Design review: a minibinder for a Halomonas PepSY domain-containing protein

This site on a PepSY domain-containing protein from Halomonas poses a mixed chemical problem. It offers a strand edge with backbone groups available for hydrogen bonding, along which glutamates alternate with hydrophobic residues, and beside it a helix bearing both leucines and acids. A binder has to cover the nonpolar surface without stranding those charges away from water.

Target sequence: MVLALSASAVICGSAMGDQHWETLYGEVRRGDVVSLETILDWLEAHYIGEVLEVEVERENGYVEYEIKMLGPQNQVVEFEFDGHSGQLMAIEGVRINEMRRP

Starting binder: RRIKLSFTPERLDDDDDDDDDDDDFAAKVTITGEFDSDEVRDALLDVDNVLVEFDEEKNEATILSYASDGDNVTELRKAALSVVAKITSFLLQ

Here is the predicted structure of the unmutated complex.
């Protein structure tokens, strides 16, 4: 998918902050998941439309983002991303090419 | 954990014929699915201009996010997306 999304940096929290917070009640850690903001930024850069709905699923370390956009011809198109790689896995809808940015 | 977030501009007035300066508009963010209300509340602690209501029977949280310029749909949408991103980031931790 997009290399910048995986910002190795992921970062990087790996250096110091991580160990600091892994204590009594378990770890609250965002390593290895591409942020929704990064995904949305990518979408706006590549497709014309408005985000209508975001669905996030996390089970057993697996994360998936599903984003519905309303295109300029009133078409609803759904994009599915792998949350760990940031890879676009599927696009479903009609007239998808009509909302792609040059 | 499965969470669905959707948003639309929402008109908040309980009457329609008030002055122009009384129009209350917000972006309505709806969260459904498997979430902990305390976690949603914590995610929004530092967020200004939001109101949150929980409906435990429907497993639903409704968040009203006000933009500093409530007449601008684009700003309302940006505010809603910021709220969605904040909640999502918090819940995926």
């Amino acid at each position: 998918m997009v290399l910048a999304l995986s910002a190795s940096a992921v970062i990087c929290g790996s250096a110091m902050g991580d160990q600091h917070w892994e204590t009594l009640y378990g770890e609250v850690r965002r390593g290895d998941v591409v942020s929704l903001e990064t995904i949305l930024d990518w979408l706006e850069a590549h497709y014309i439309g408005e985000v209508l709905e975001v669905e996030v699923e996390r089970e057993n370390g697996y994360v998936e983002y599903e984003i519905k956009m309303l295109g300029p011809q009133n078409q609803v198109v759904e994009f599915e991303f792998d949350g760990h790689s940031g890879q676009l896995m599927a696009i479903e809808g009609v007239r998808i090419n009509e909302m792609r940015r040059p | 954990r499965r969470i669905k977030l959707s948003f639309t501009p929402e008109r908040l007035d309980d009457d329609d014929d008030d002055d122009d300066d009384d129009d209350d508009f917000a972006a309505k963010v709806t969260i459904t699915g498997e979430f902990d209300s305390d976690e949603v509340r914590d995610a929004l602690l530092d967020v200004d201009n939001v109101l949150v209501e929980f409906d435990e029977e429907k497993n639903e949280a409704t968040i009203l996010s006000y933009a500093s310029d409530g007449d601008n749909v684009t700003e309302l949408r940006k505010a809603a997306l910021s709220v969605v991103a904040k909640i999502t980031s918090f819940l995926l931790q």

At the start, the binder's first strand pairs with the target's edge, with R1, I3 and L5 making backbone hydrogen bonds to target R58, V56 and V54. The binder's third helix lies alongside, running from a salt bridge between R77 and target E50 to the packing of L92 near target Y65.

All structures and binding changes described here are computational predictions, not experimental observations. Each candidate is compared with the baseline, the best design up to that point.

1. The first candidate carries S6->Y/L81->E. In the starting binder, strand residue S6 rests against target E53, and helix residue L81 against target L40 and V51. Owing to these swaps, the modelled complex weakens, and the baseline stands. No reliable binding arrangement emerges, so the new contacts are unknown. Placing a carboxylate against hydrophobic residues is a plausible cost, but its effect cannot be separated from that of the tyrosine.

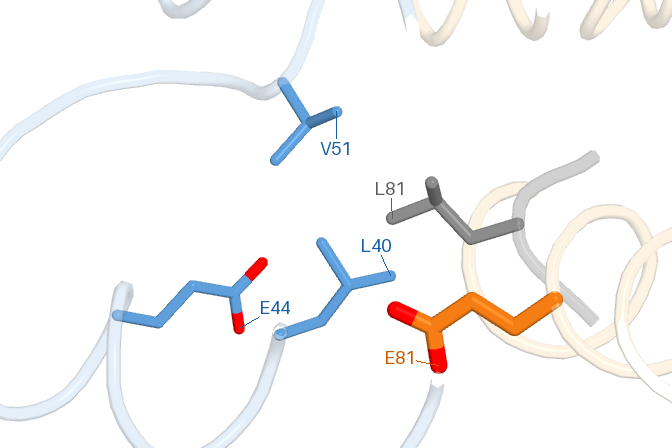
Binder L81->E is shown with target L40, E44 and V51, with the old side chain gray, the new one orange and the target's residues blue. In every panel, a dashed line is a polar contact in that particular model; the text follows the consensus of the predictions, so the two can differ.

2. L92->W changes a leucine at the end of the binder's third helix that nestles among target V56, R58, V63 and Y65 and hydrogen bonds to R58 through its backbone. For predicted binding, the swap is harmful, and leucine stays. The candidate cannot be placed on the target with confidence, which may mean that an indole is too large for this recess.

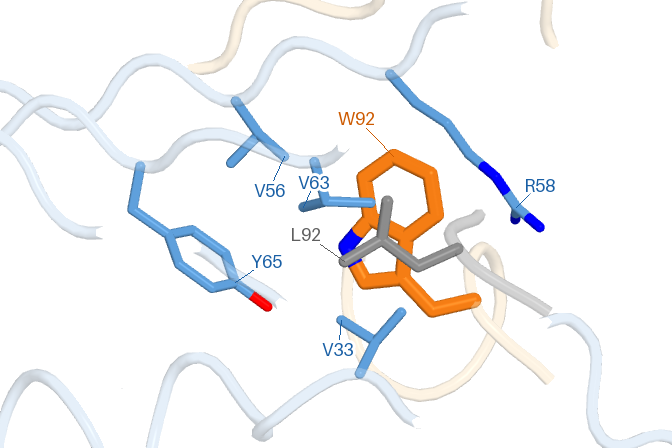
Binder L92->W is shown with target V33, V56, R58, V63 and Y65.

3. In L5->F/L51->T, binder L5 starts with a backbone hydrogen bond to target V54, while binder L51, on the third strand, has no lasting target contact. When you put these swaps into the binder, predicted affinity rises sharply, and both enter the baseline. F5 keeps the hydrogen bond and also packs against V54. Binder R2 gains a salt bridge to target E55, and binder F7 a backbone bond to target L52. The ring probably helps seat the whole strand, although an indirect contribution from T51 is not excluded.

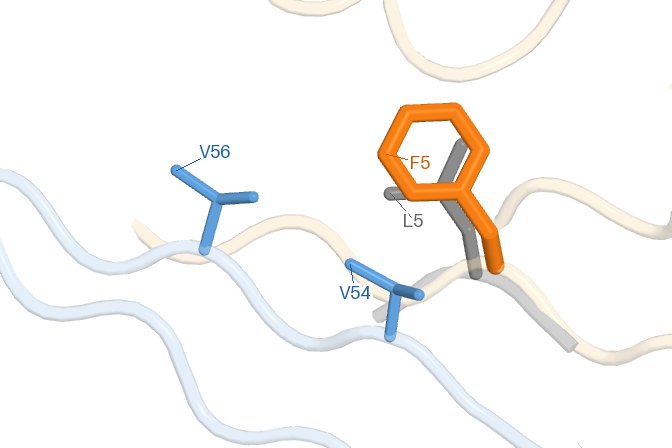
Binder L5->F is shown with target V54 and V56.

4. F5->V replaces the binder ring that now lies against target V54 with a small, branched side chain. Predicted binding with this swap worsens greatly, so F5 stays. Valine retains the backbone bond but loses the packing. Among other shifts, binder R2 loses its salt bridge to target E55, and binder T88 leaves target L36. This single swap suggests that backbone pairing is not enough here and that the side chain needs the reach to cover V54.

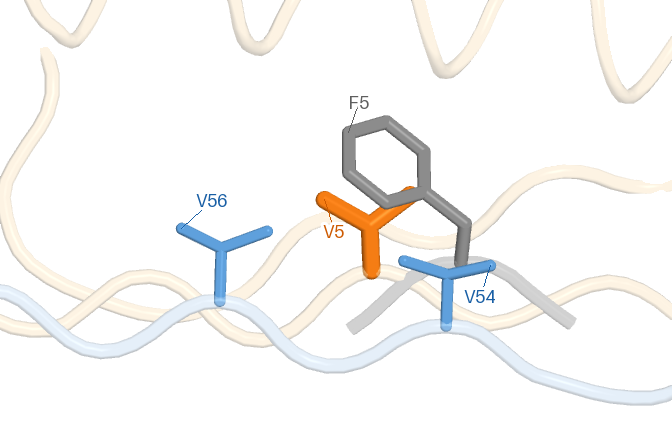
Binder F5->V is shown with target V54 and V56.

5. T88->V alters a residue on the binder's third helix that sits against target L36 and V56. The prediction places this candidate above the baseline, and V88 is carried forward. Its partners remain the same. Valine has nearly the shape of threonine, with a methyl in place of the hydroxyl, so the likely benefit is that a polar group no longer lies between hydrophobic side chains.

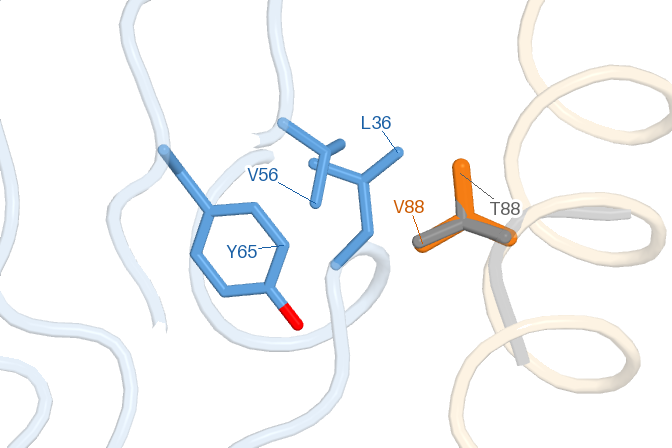
Binder T88->V is shown with target L36, V56 and Y65.

6. F7->Q puts an amide where the binder's first strand lays a ring against target V51 and L52 and makes a backbone bond to L52. Owing to this swap, the predicted complex weakens greatly, and F7 is retained. Glutamine finds no steady partner, and the binder shifts, bringing its L92 against target V33. The ring appears to anchor this end of the strand in a way that a flexible polar side chain cannot.

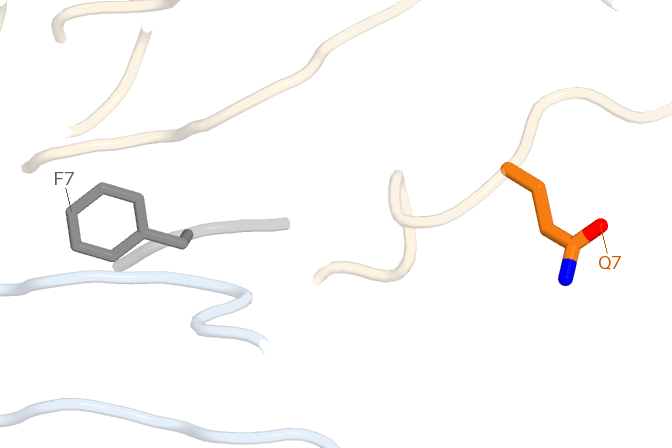
Binder F7->Q is shown with the old binder laid onto the new pose.

7. I3->M changes a binder strand residue that both packs against target V56 and pairs with its backbone. For predicted binding, the swap is essentially inconsequential, and the baseline keeps I3. Methionine preserves the hydrogen bond but gives up the packing, which suggests that the backbone matters more than the side-chain fit at this position.

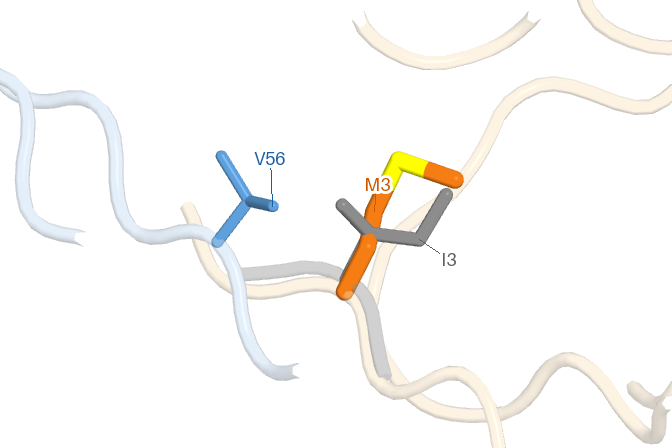
Binder I3->M is shown with target V56.

8. R1->S shortens the binder's first residue, whose backbone pairs with that of target R58. When you put serine here, predicted affinity rises, and S1 joins the baseline. The backbone bond is unchanged, so the contacts alone do not explain the gain. In the starting complex, however, the two arginines lie close together, and relief of their repulsion is a reasonable inference.

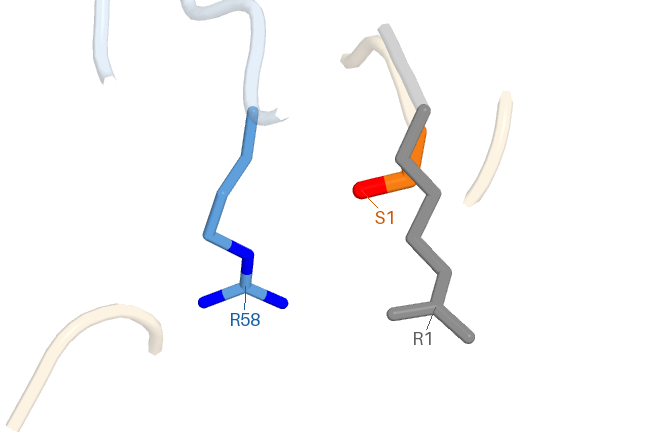
Binder R1->S is shown with target R58.

9. I3->V/D14->G trims the binder isoleucine that packs and pairs with target V56, and replaces a loop aspartate with no regular target contact. Modelled binding with these swaps holds about level, and neither is adopted. Like methionine, V3 keeps the backbone bond and loses the packing. Position 3 again looks tolerant, provided the swaps are not offsetting each other.

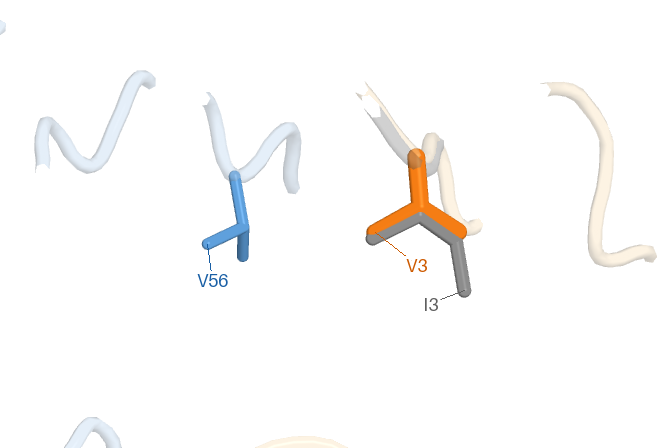
Binder I3->V is shown with target V56.

10. V52->I enlarges a residue on the binder's third strand that has no sustained contact with the target. The computed result places it about level with the baseline, which keeps valine. Isoleucine does not engage the target either, as seems natural for a conservative change outside the interface.

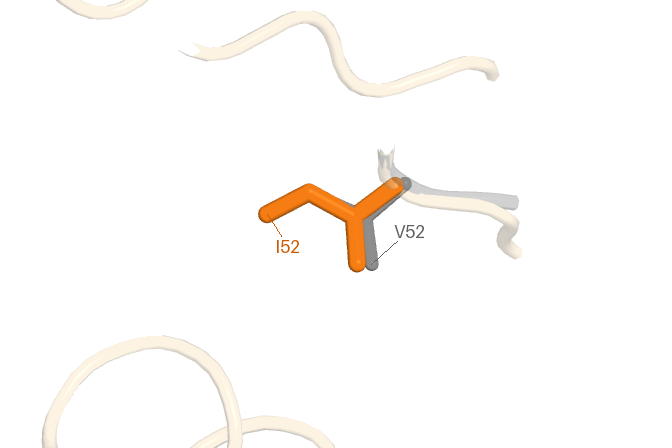
Binder V52->I is shown, with no target residue near enough to draw.

11. I3->V/V84->I combines the trim opposite target V56 with a larger side chain on the binder's third helix, where V84 now only grazes target L36. Owing to the pair, the modelled complex weakens, and both swaps are dropped. V3 again keeps only its backbone bond. I84 reaches target V54, but binder F7 loses its packing against target V51 and L52. Since V3 is tolerated in candidate 9, crowding by I84 is the likelier cause.

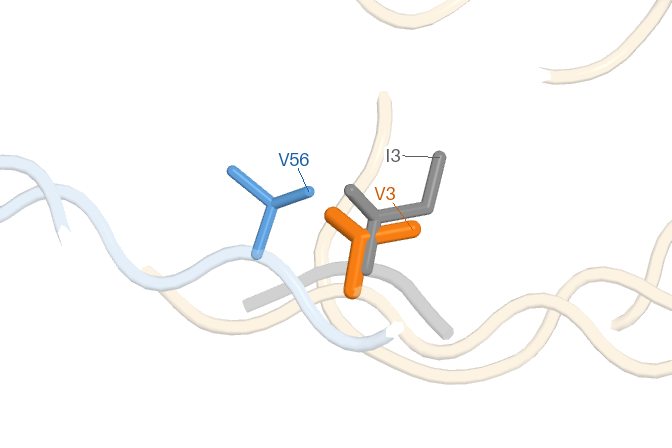
The binder's I3->V swap is shown beside target V56.

12. R2->H/V84->I changes the binder valine at the edge of target L36 along with binder R2, which lies along target E55 and forms salt bridges with E55 and E57. For predicted binding, the combination is very harmful, and the baseline is unchanged. H2 packs against and hydrogen bonds to E55, but the arginine's salt bridges are gone. I84 meets target V54 and binder F7 again loses its packing, while binder K4 gains a salt bridge to target E53. Lost charge and crowding may both contribute, and this pair does not separate them.

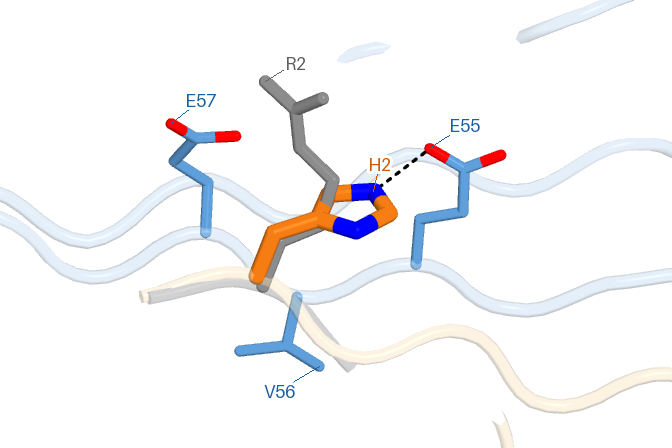
Binder R2->H is shown with target E55, V56 and E57.

13. L91->I moves the branch point of a side chain near the end of the binder's third helix that just brushes target R58. When you put this swap into the binder, predicted affinity holds, and L91 stays. I91 makes a backbone hydrogen bond to R58, with no evident benefit. A bond at the rim of an interface may do little more than replace one to water.

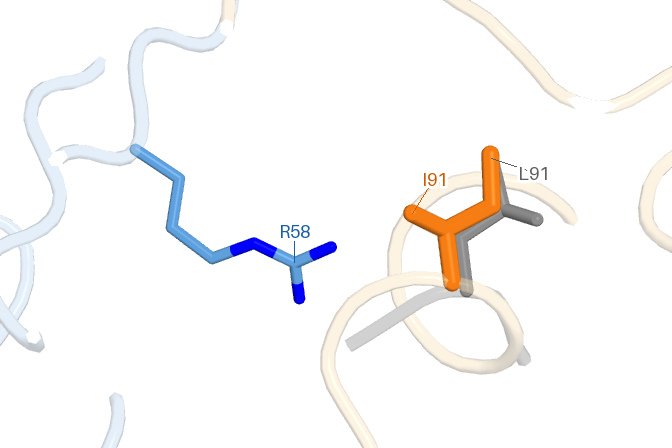
Binder L91->I is shown with target R58.

14. V84->I now comes alone, at the binder helix position in light contact with target L36. Predicted binding with this swap worsens greatly, and valine remains. I84 only skims target L36 and V54, and binder F7 once more comes off target V51 and L52. A new salt bridge from binder K4 to target E53 does not make up the difference. Every candidate with I84 loses the F7 packing, suggesting that the added bulk disturbs how helix and strand sit together. This swap could account for candidate 12 by itself, leaving the cost of H2 unknown.

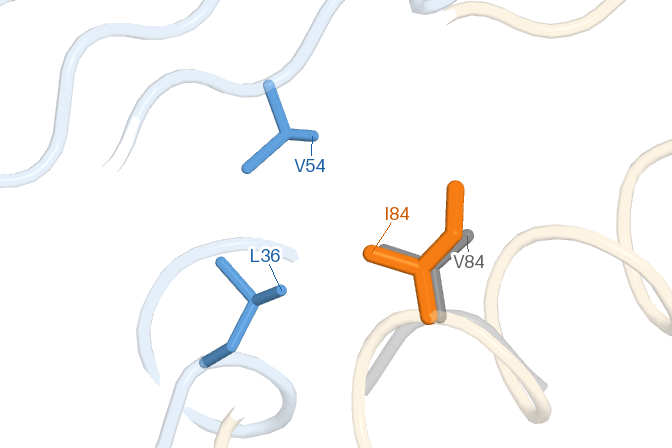
Binder V84->I is shown with target L36 and V54.

15. S82->K adds a positive charge to the binder's third helix, where serine has no consistent target partner. The prediction puts this candidate roughly level with the baseline, so S82 is kept. Lysine makes only glancing contact with target E37. The charges are complementary, but a mobile, solvated lysine probably gains little from so loose an encounter.

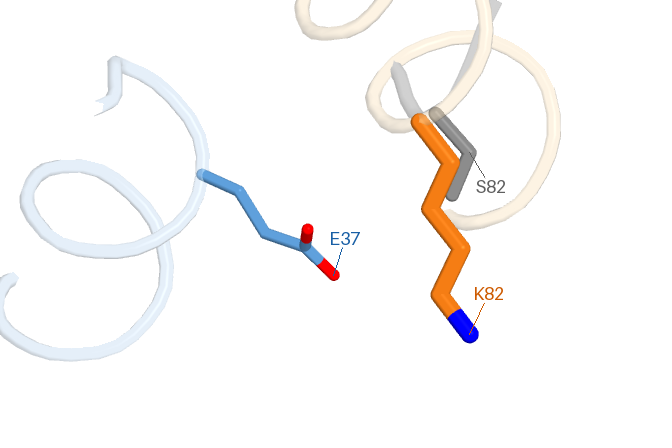
Binder S82->K is shown with target E37.

16. F7->W enlarges the binder ring that covers target V51 and L52, at a residue whose backbone pairs with L52. With this swap, the complex is predicted to stay about as strong as before, and F7 remains. W7 trades those contacts for a hydrogen bond to the backbone of target V51, and binder A85 loses contact with target L36. The new bond may offset the losses. Taken with the glutamine result, this suggests that the position suits a large aromatic residue.

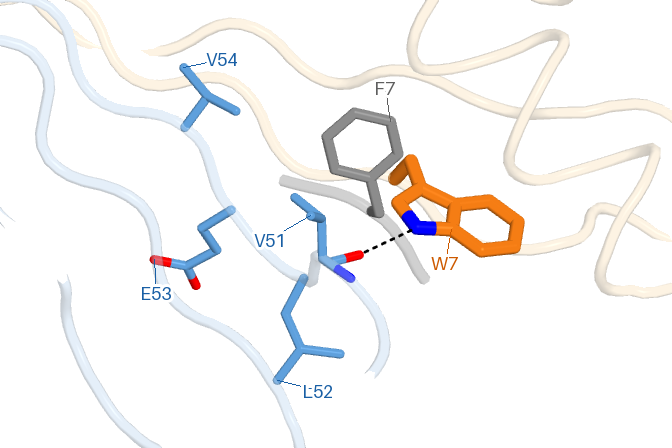
Binder F7->W is shown with target V51, L52, E53 and V54.

17. V84->W/Q93->Y introduces aromatics at binder V84, which is marginally in contact with target L36, and at the binder's terminal Q93, which now has no stable contact. For predicted binding, the pair is very harmful, and neither swap is kept. The binder's placement is too uncertain to assign contacts. Tryptophan plausibly overfills a position that already disfavors isoleucine, though the tyrosine's share is unresolved.

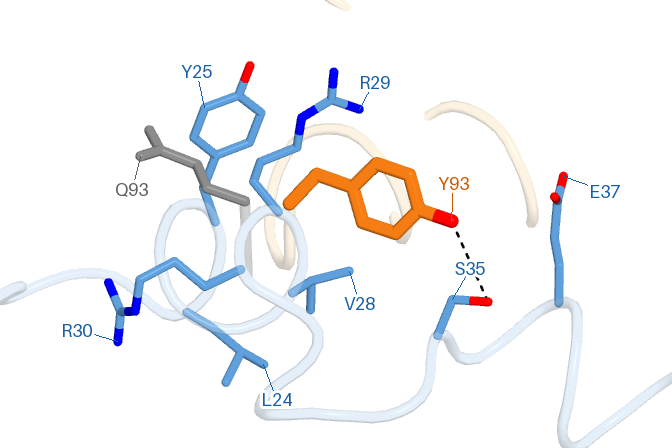
Binder Q93->Y is shown with target L24, Y25, V28, R29, R30, S35 and E37.

The best design overall is candidate 8, which carries R1->S/L5->F/L51->T/T88->V. It is predicted to bind far better than the starting binder, and its interface is modelled with confidence.

Final binder: SRIKFSFTPERLDDDDDDDDDDDDFAAKVTITGEFDSDEVRDALLDVDNVTVEFDEEKNEATILSYASDGDNVTELRKAALSVVAKIVSFLLQ

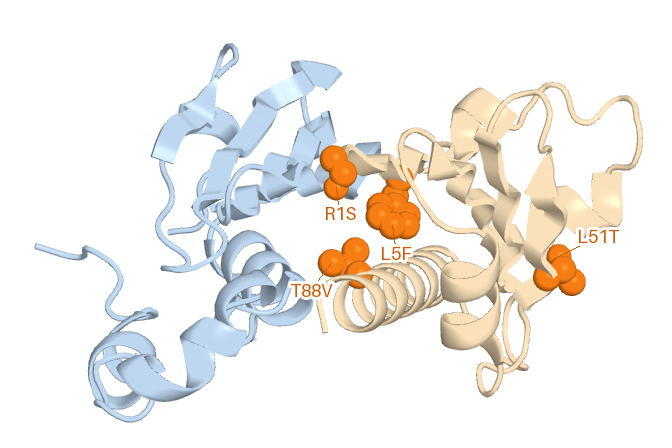
The whole final complex is shown with the target pale blue, the binder pale orange and the side chains that differ from the start as orange spheres.

The predictions favor a binder that pairs a strand with the target's edge, using the backbones of positions 1, 3, 5 and 7 against target R58, V56, V54 and L52. Along this strand, they favor phenylalanine at 5 to cover target V54 and an aromatic at 7 beside target V51 and L52, while position 3 appears to accept several hydrophobic residues. Charge is best judged locally, even on this acidic surface. Serine is preferred to arginine at position 1, next to target R58, whereas binder R2 pairs with target E55 and E57, although its contribution is never isolated.

On the helix, the favored design uses L81, A85, V88 and L92 to cover the hydrophobic surface formed by target L36, L40, V51, V56, V63 and Y65, with binder R77 meeting target E50 at the edge. Valine suits position 88 better than threonine does, and position 84 is best left no larger than valine. The predictions argue against a small side chain at 5, a flexible polar one at 7, tryptophan at 92 and, less certainly, an acid at 81. Added contacts at the rim bring little predicted gain, so preserving the joint fit of strand and helix comes first.